The target is a helix-turn-helix domain-containing protein from Streptomyces.

Target sequence: MAIASLSPAGPVDDLVTIDEALAFLDQSGHGVSKTTLNRWIARHHIAVTRRGRKNRVSMSDLLIAQRDEMDRMTAG

Starting antibody Fv, numbered sequentially along each chain: VH: DVKLQESGGGLVQPGGSLKLSCAASGFTVNSYSMSWVRQTPEKRLEWVAYIRSGSRVTYYPDTVKGRFTISRDNAKNTLYLQMNSLKEDTAMYYCARSIDESRSYIFMAVWGAGTTVTVSS VL: DIQMTQSPSSLSASLGGKVTITCKASQDVFKLFAWYQHKPGKGPRLLIHYGSTLQPGIPSRFSGSGSGRDYSFSISNLEPEDIATYYCLQDVFSMTFGGGTKLEIK

Modelled complex:
Amino acid sequence: MAIASLSPAGPVDDLVTIDEALAFLDQSGHGVSKTTLNRWIARHHIAVTRRGRKNRVSMSDLLIAQRDEMDRMTAG
Amino acid sequence: DVKLQESGGGLVQPGGSLKLSCAASGFTVNSYSMSWVRQTPEKRLEWVAYIRSGSRVTYYPDTVKGRFTISRDNAKNTLYLQMNSLKEDTAMYYCARSIDESRSYIFMAVWGAGTTVTVSS
Amino acid sequence: DIQMTQSPSSLSASLGGKVTITCKASQDVFKLFAWYQHKPGKGPRLLIHYGSTLQPGIPSRFSGSGSGRDYSFSISNLEPEDIATYYCLQDVFSMTFGGGTKLEIK
Repeated sequence: MAIASLSPAGPVDDLVTIDEALAFLDQSGHGVSKTTLNRWIARHHIAVTRRGRKNRVSMSDLLIAQRDEMDRMTAG
Repeated sequence: DVKLQESGGGLVQPGGSLKLSCAASGFTVNSYSMSWVRQTPEKRLEWVAYIRSGSRVTYYPDTVKGRFTISRDNAKNTLYLQMNSLKEDTAMYYCARSIDESRSYIFMAVWGAGTTVTVSS
Repeated sequence: DIQMTQSPSSLSASLGGKVTITCKASQDVFKLFAWYQHKPGKGPRLLIHYGSTLQPGIPSRFSGSGSGRDYSFSISNLEPEDIATYYCLQDVFSMTFGGGTKLEIK
């Protein structure tokens, strides 16, 4: 899926490793397993960027996905 | 021309109820995420309700959870805030629309001028 | 909840000048961060979102920067229409606004 943007937001520079994302969610009281987080990345088509030797994803994309996943759990 | 207009504010006693309306023009309410935000007498801005675009999924802060209900009427293109068991809720209430139709962008870009709710004996 | 510490609470500046307002979040907000202008009798106006992205129609003399927990907002070449109260906002799990900064032009 191509993401079309009418607003040039500039480069997204909130990339985090999977472990960093897990740690943030856990310390914020919203902890999930790595398996669950990877499922969110796949289901929401979150871009994976390799920087250095580790894969990284946008933390803001993850947080938006987390809101959608809470919707699924509530609706379920 | 995109506009939001709140109405339904007024004076109410503690424990009472009010329902606020937000009439939208120039866009379809159901296509955007919508929020209610209030400004207290101390000039603090506080989010009080959120409804996701194209869905009935809602979120509330703990301060109003269980007392406030956000909803929309697509036929009237109107957003509502039902407020029950009113207490320390005196404020100017604003309705607001997200930047765009995307579910990924939730910052509020279009706001009404607000309606005042006063809770006093 | 993520707390927002906005500074200063008020300031006074001359026409044509520059002002800078800061907000510090109690934890990283990953650019889920915005700046609003609020004038009496009107609803808030979104100026900058996603940390530094200028909303369409907002003059380029408004700017935002920062990352992590620390964010700055500047207005250069101050004009009389800039008299307002300015609020920062984070929206990681729920919206939390800063306490506001009242700007006066002397």

Nothing here was measured: the structures and the effects on binding are all computed predictions.

## Variant 1: heavy R52Y, heavy S104R, light F93I

The predicted consequence of heavy R52Y, heavy S104R and light F93I is weakened binding. In the starting design, heavy R52 in CDR-H2 forms salt bridges with target D68 and D71, while heavy S104 makes no consistent contact. Light F93 in CDR-L3 lies against target F24, L25, S28, H30, L63 and Q66.

Tyrosine cannot supply the arginine's charge, and isoleucine lacks the broad face of phenylalanine. Either could matter, but the variant has no reliably modelled pose to inspect. The starting sequence remains the working design.

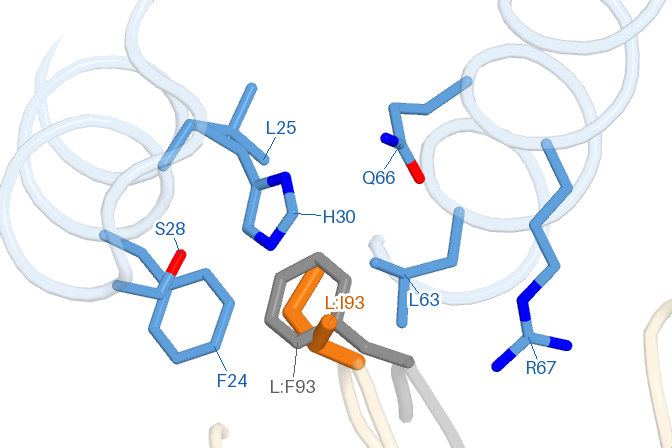
Light F93I, with the old side chain in gray and the new one in orange, among target residues in blue, including F24, L25, H30 and L63. Dashes in these pictures mark polar contacts in a single prediction; the discussion ignores those that don't recur across predictions.

## Variant 2: light G51L

The outcome of light G51L is a predicted gain in binding. The glycine in CDR-L2 has no lasting contact with the target, whereas leucine reaches V12 in a target loop, a natural pairing of aliphatic side chains.

The pose also shifts. Light F30 picks up target L63, and light K31 meets target D14 and makes a backbone hydrogen bond to target S60, while light Q27 loses its hydrogen bond to target S28. The benefit may come as much from this reseating as from the leucine's own contact. Light G51L enters the working design.

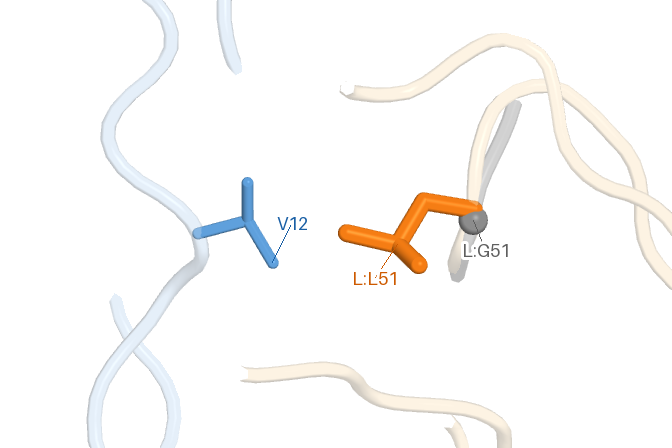
Light G51L beside target V12, with the old binder laid onto the new pose.

## Variant 3: light F30L

The modelled affinity with light F30L trails that of the working design. The phenylalanine in CDR-L1 spans target D14, F24, M59 and L63, and leucine retains only M59. Hydrophobic character alone seems insufficient here, probably because it takes the reach of a ring to bridge the target's loop and helices. Light F30 stays.

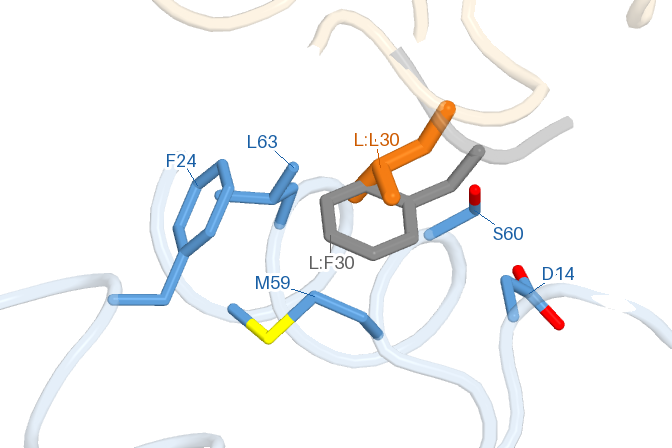
Light F30L with target D14, F24, M59, S60 and L63.

## Variant 4: heavy S55A, light D91Y

Checked in silico, heavy S55A with light D91Y looks like a large downgrade. In the working design, heavy S55 hydrogen-bonds to target D71, and light D91 holds target R67 through both a salt bridge and a backbone hydrogen bond.

Alanine removes the hydroxyl, and tyrosine puts a bulky neutral ring where the carboxylate was. Lost polar pairing is a plausible explanation, but the model cannot place this binder with confidence, and the two effects cannot be separated. Neither mutation is kept.

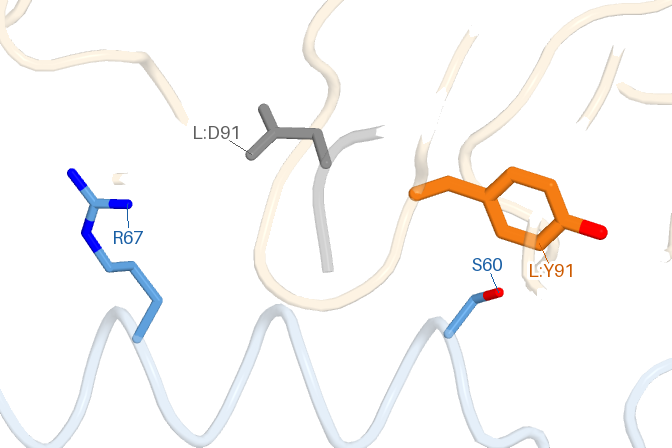
Light D91Y near target S60 and R67.

## Variant 5: heavy V57S, light F93E

With heavy V57S and light F93E, predicted affinity appears far lower than that of the working design. Heavy V57 rests against target D71 and T74, and light F93 against target F24, S28, H30 and L63. Both mutations trade nonpolar surface for polar groups, and glutamate would be costly to bury beside target F24 and L63. That is an inference from the old contacts, since no dependable pose emerges. Both are dropped.

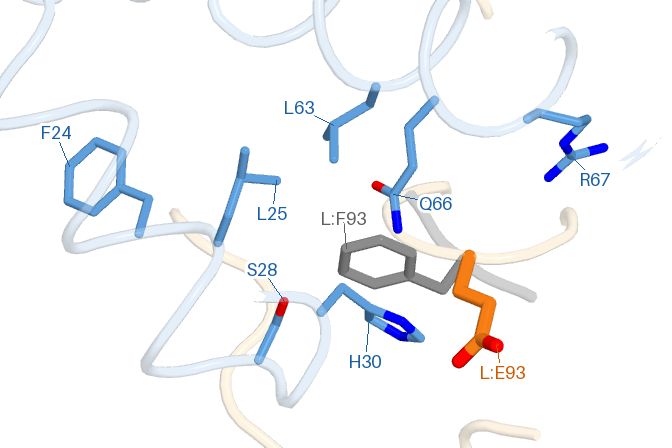
Light F93E among target residues including F24, S28, H30 and L63.

## Variant 6: light D91E, light F93L

Light D91E and light F93L together weaken predicted binding. The glutamate preserves the salt bridge and backbone hydrogen bond to target R67 and adds some packing against it. The leucine, however, has no stable contact where phenylalanine covered target F24, S28, H30 and L63. The missing ring is the likelier cause, although a cost from the longer acid cannot be excluded. The working design is unchanged.

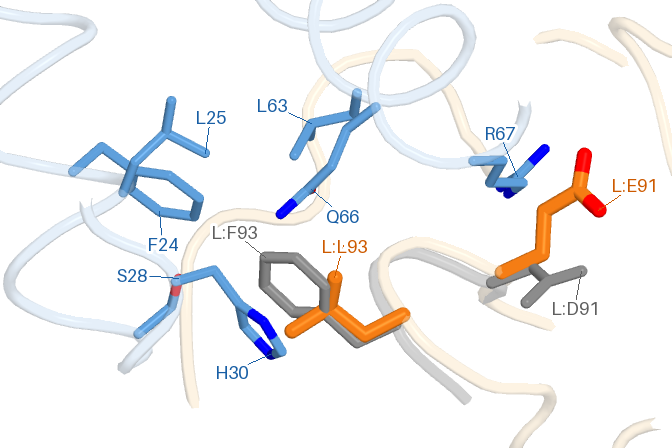
Light F93L and light D91E with target residues including F24, H30, L63 and R67.

## Variant 7: heavy I106V, light F93P

The computed outcome of heavy I106V and light F93P is a large loss of binding. Heavy I106 in CDR-H3 leans on target R67, which the shorter valine only grazes. Proline at light 93 makes a backbone hydrogen bond to target R67 but gives up the aromatic packing.

The binder also moves, losing the backbone hydrogen bond from light D91 to target R67 and the packing of heavy R52 against target D71. Proline's restricted backbone may disturb CDR-L3 as well as removing the aromatic ring. Neither mutation goes forward.

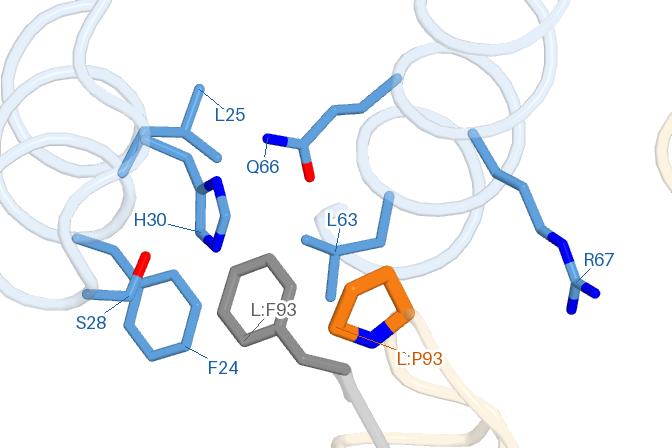
Light F93P with target residues including F24, H30, L63 and R67.

## Variant 8: light D91W

In silico, light D91W alone looks like a severe step down. The aspartate it replaces pairs with target R67 by charge and through its backbone, and with tryptophan there the complex has no trustworthy pose. As a single mutation, this shows that the position matters in its own right, presumably through lost charge, added bulk or both. Light D91 is retained.

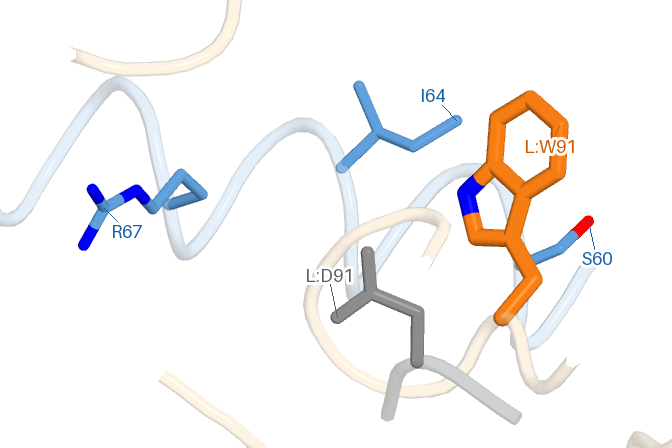
Light D91W near target S60, I64 and R67.

## Variant 9: heavy I106R, light D28S

With heavy I106R and light D28S, modelled affinity appears higher than that of the working design. The local contacts do not explain why. Arginine lies against target R67 as isoleucine did, but brings like charges together, and light 28 only brushes target F24 before and after.

The visible gains are in CDR-H2, where heavy V57 reaches target A75 and heavy Y59 both contacts and hydrogen-bonds to target D71. The effect may therefore be indirect. Both mutations join the working design, with neither singled out for credit.

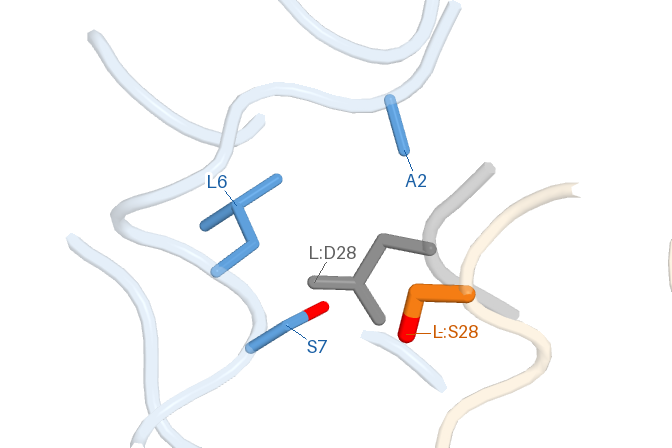
Light D28S with target A2, L6 and S7.

## Variant 10: heavy Y105W, light D91W, light F93E

The predicted consequence of heavy Y105W, light D91W and light F93E is greatly weakened binding. Heavy W105 keeps the tyrosine's contact with target I64 and extends to R67, and heavy S104 gains a hydrogen bond to target D68.

Against that, light W91 keeps only the backbone hydrogen bond to target R67, without the salt bridge, and light E93 leaves the patch around target F24 and L63. Heavy R106 also loses target R67, and heavy V57 loses target T74. The CDR-L3 losses probably dominate, in line with earlier variants. All three mutations are discarded.

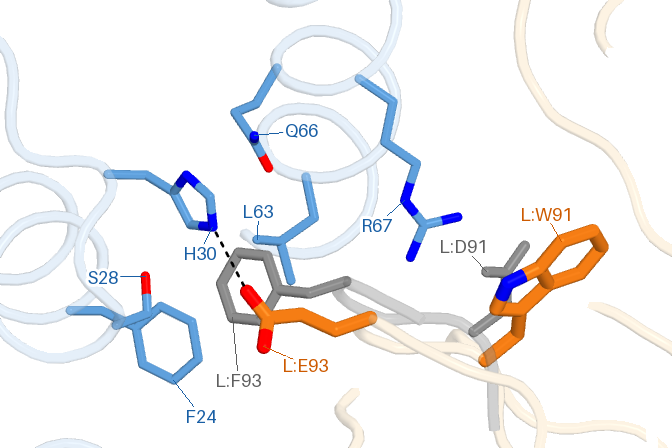
Light F93E and light D91W with target residues including F24, H30, L63 and R67.

## Variant 11: heavy S104T, heavy Y105L

The outcome of heavy S104T and heavy Y105L is a gain in computed binding. Serine only skims target I64 and R67, whereas threonine, with its extra methyl group, settles against I64 and makes a backbone hydrogen bond to R67. Leucine has less contact with target I64 than tyrosine had, so that job effectively passes to the neighbouring residue.

Elsewhere, light F93 gains target L25, and light Y50 loses a hydrogen bond to target D61. The pair may let CDR-H3 fit the helix better, and both are carried forward.

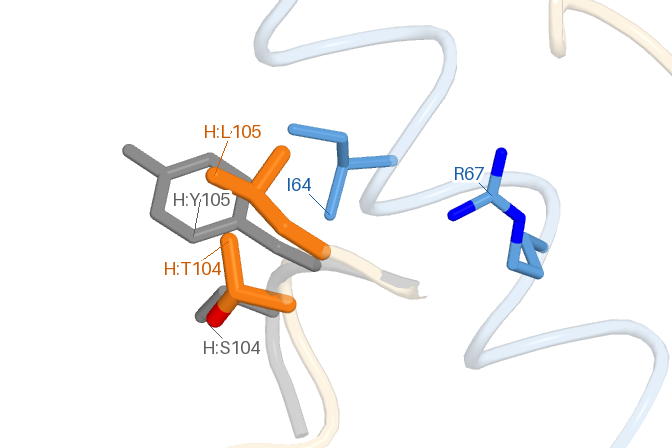
Heavy S104T and heavy Y105L beside target I64 and R67.

## Variant 12: heavy Y59K, light L32D

The affinity predicted for heavy Y59K with light L32D falls short of the working design's. Lysine replaces the tyrosine's hydrogen bond and packing at target D71 with a salt bridge. Aspartate at light 32 loses the leucine's hold on target L63 and I64, a nonpolar surface ill suited to a carboxylate.

Heavy T104 gains contact with target D68 and light K31 with target S60, but heavy R52 now sits near the like charge of target R72. The new interactions apparently do not repay these costs, and neither mutation is kept.

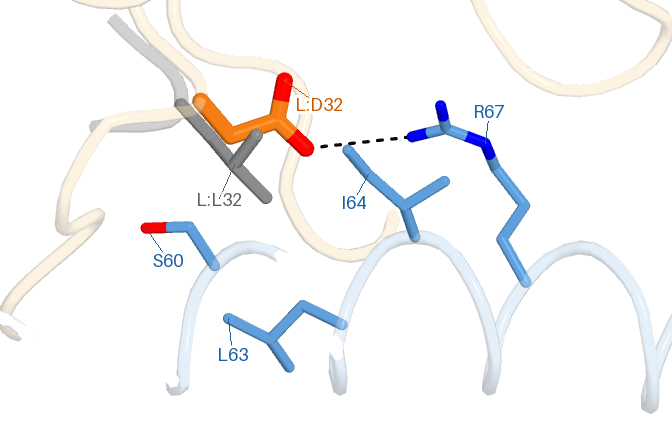
Light L32D with target S60, L63, I64 and R67.

## Variant 13: heavy R106K, light Y50A

Checked in silico, heavy R106K with light Y50A looks like a major downgrade. Lysine stays near the positive charge of target R67 without the arginine's packing, and alanine removes the ring that rested on target S60. Heavy V57 also loses target A75.

Heavy L105 gains contact with target I64 and light V92 a backbone hydrogen bond to target R67, evidently without compensating. Both mutations remove packing, so this variant alone cannot apportion the loss. The working design stands.

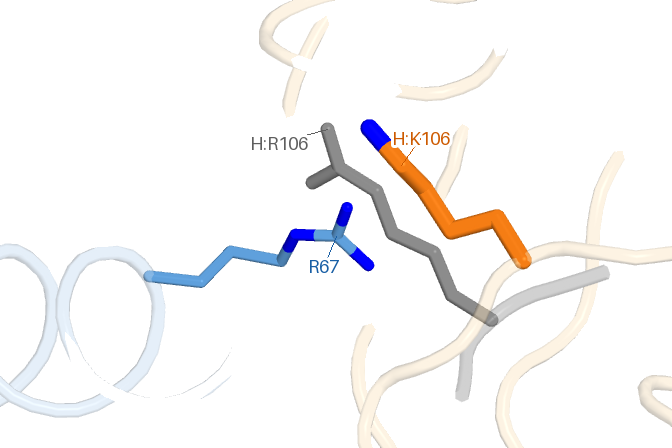
Heavy R106K beside target R67.

## Variant 14: light L32I, light V92W

With light L32I and light V92W, computed affinity appears far lower than that of the working design. Isoleucine keeps target L63 and I64 and adds S60. Tryptophan extends the valine's contacts with target F24 and L63 to L25, S28 and H30, and the residue hydrogen-bonds to target Q66, R67 and the L63 backbone.

Meanwhile, light F93 loses target F24, L25 and L63. The tryptophan seems to take its neighbour's place, a reminder that new contacts at one residue can come at another's expense. Both mutations are left behind.

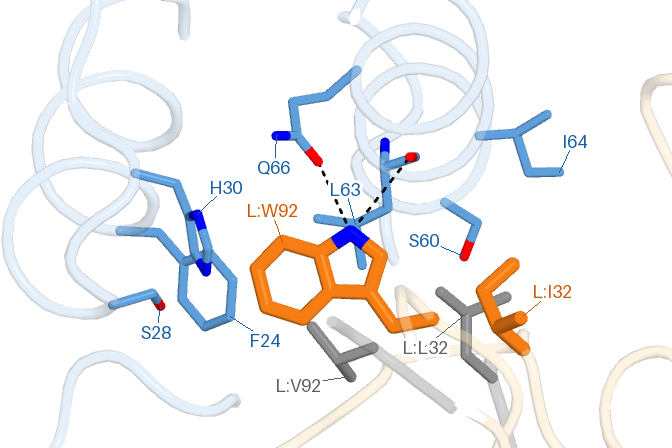
Light V92W and light L32I with target residues including F24, H30, L63, I64 and Q66.

## Variant 15: heavy S33D, heavy S102G, light F33L

Heavy S33D, heavy S102G and light F33L together strengthen predicted binding. None of these positions has a persistent target contact before or after, so direct interactions do not account for the result.

In CDR-H3, heavy T104 leaves target I64 to lie against R67 and hydrogen-bond to D68, while heavy L105 takes up target I64. Light L51 loses target V12. Glycine's backbone freedom might help the loop adjust, but no mutation is isolated here. All three enter the working design.

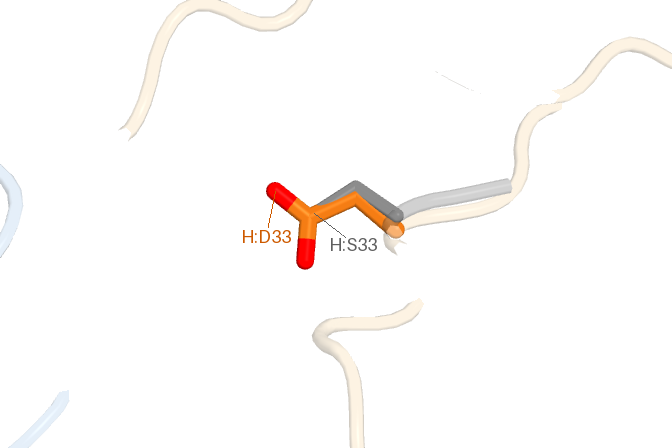
Heavy S33D, with no target residue close enough to be drawn.

## Variant 16: heavy R106K

The modelled consequence of heavy R106K alone is essentially preserved binding. Lysine again stays near the like charge of target R67 and loses the packing against it, which suggests that this packing contributes little. It also points to light Y50A, or the combination, as the problem in variant 13, although the background has since changed. The working design keeps its arginine.

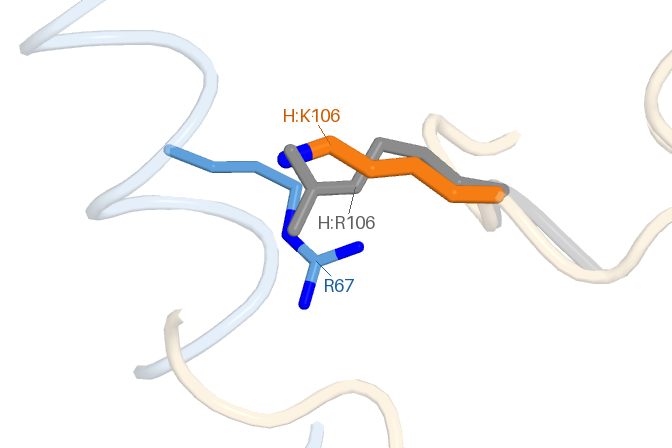
Heavy R106K next to target R67.

## The resulting design

The best design is variant 15, whose predicted binding is far better than that of the start, with a confidently modelled interface. It carries heavy S33D, S102G, S104T, Y105L and I106R, and light D28S, F33L and G51L.

Final sequence: VH: DVKLQESGGGLVQPGGSLKLSCAASGFTVNSYDMSWVRQTPEKRLEWVAYIRSGSRVTYYPDTVKGRFTISRDNAKNTLYLQMNSLKEDTAMYYCARSIDEGRTLRFMAVWGAGTTVTVSS VL: DIQMTQSPSSLSASLGGKVTITCKASQSVFKLLAWYQHKPGKGPRLLIHYLSTLQPGIPSRFSGSGSGRDYSFSISNLEPEDIATYYCLQDVFSMTFGGGTKLEIK

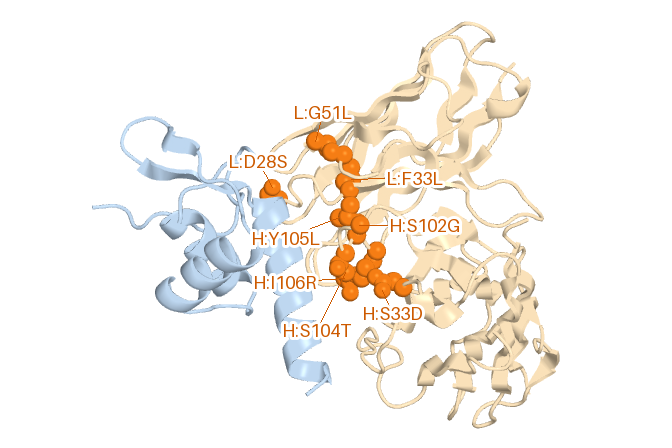
The whole final complex, with the target in pale blue, the binder in pale orange and the side chains that differ from the start as orange spheres.

The predictions favor aromatic rings at light 30 and 93, covering the hydrophobic surface around target F24 and L63. Leucine falls short at light 30, and every variant replacing light F93 fares worse, though always alongside other mutations. Modest aliphatic side chains at light L32 and V92 complete this patch, and light Y50 against target S60 seems worth keeping.

Along the helix bearing target R67, D68 and D71, the models favor complementary polar partners: a small acid at light 91 for R67, arginine at heavy 52 for the two aspartates, and heavy V57 and Y59 around D71. In CDR-H3, threonine at heavy 104 and leucine at heavy 105 suit the stretch from target I64 to D68, and heavy 106 accepts either arginine or lysine.

The predictions argue against bulky aromatics at light 91, crowding light F93 from position 92, and putting acids at light 32 or 93, where they face nonpolar surface. They favor leaving those anchors intact and adjusting the residues around them, including some that make no direct contact with the target.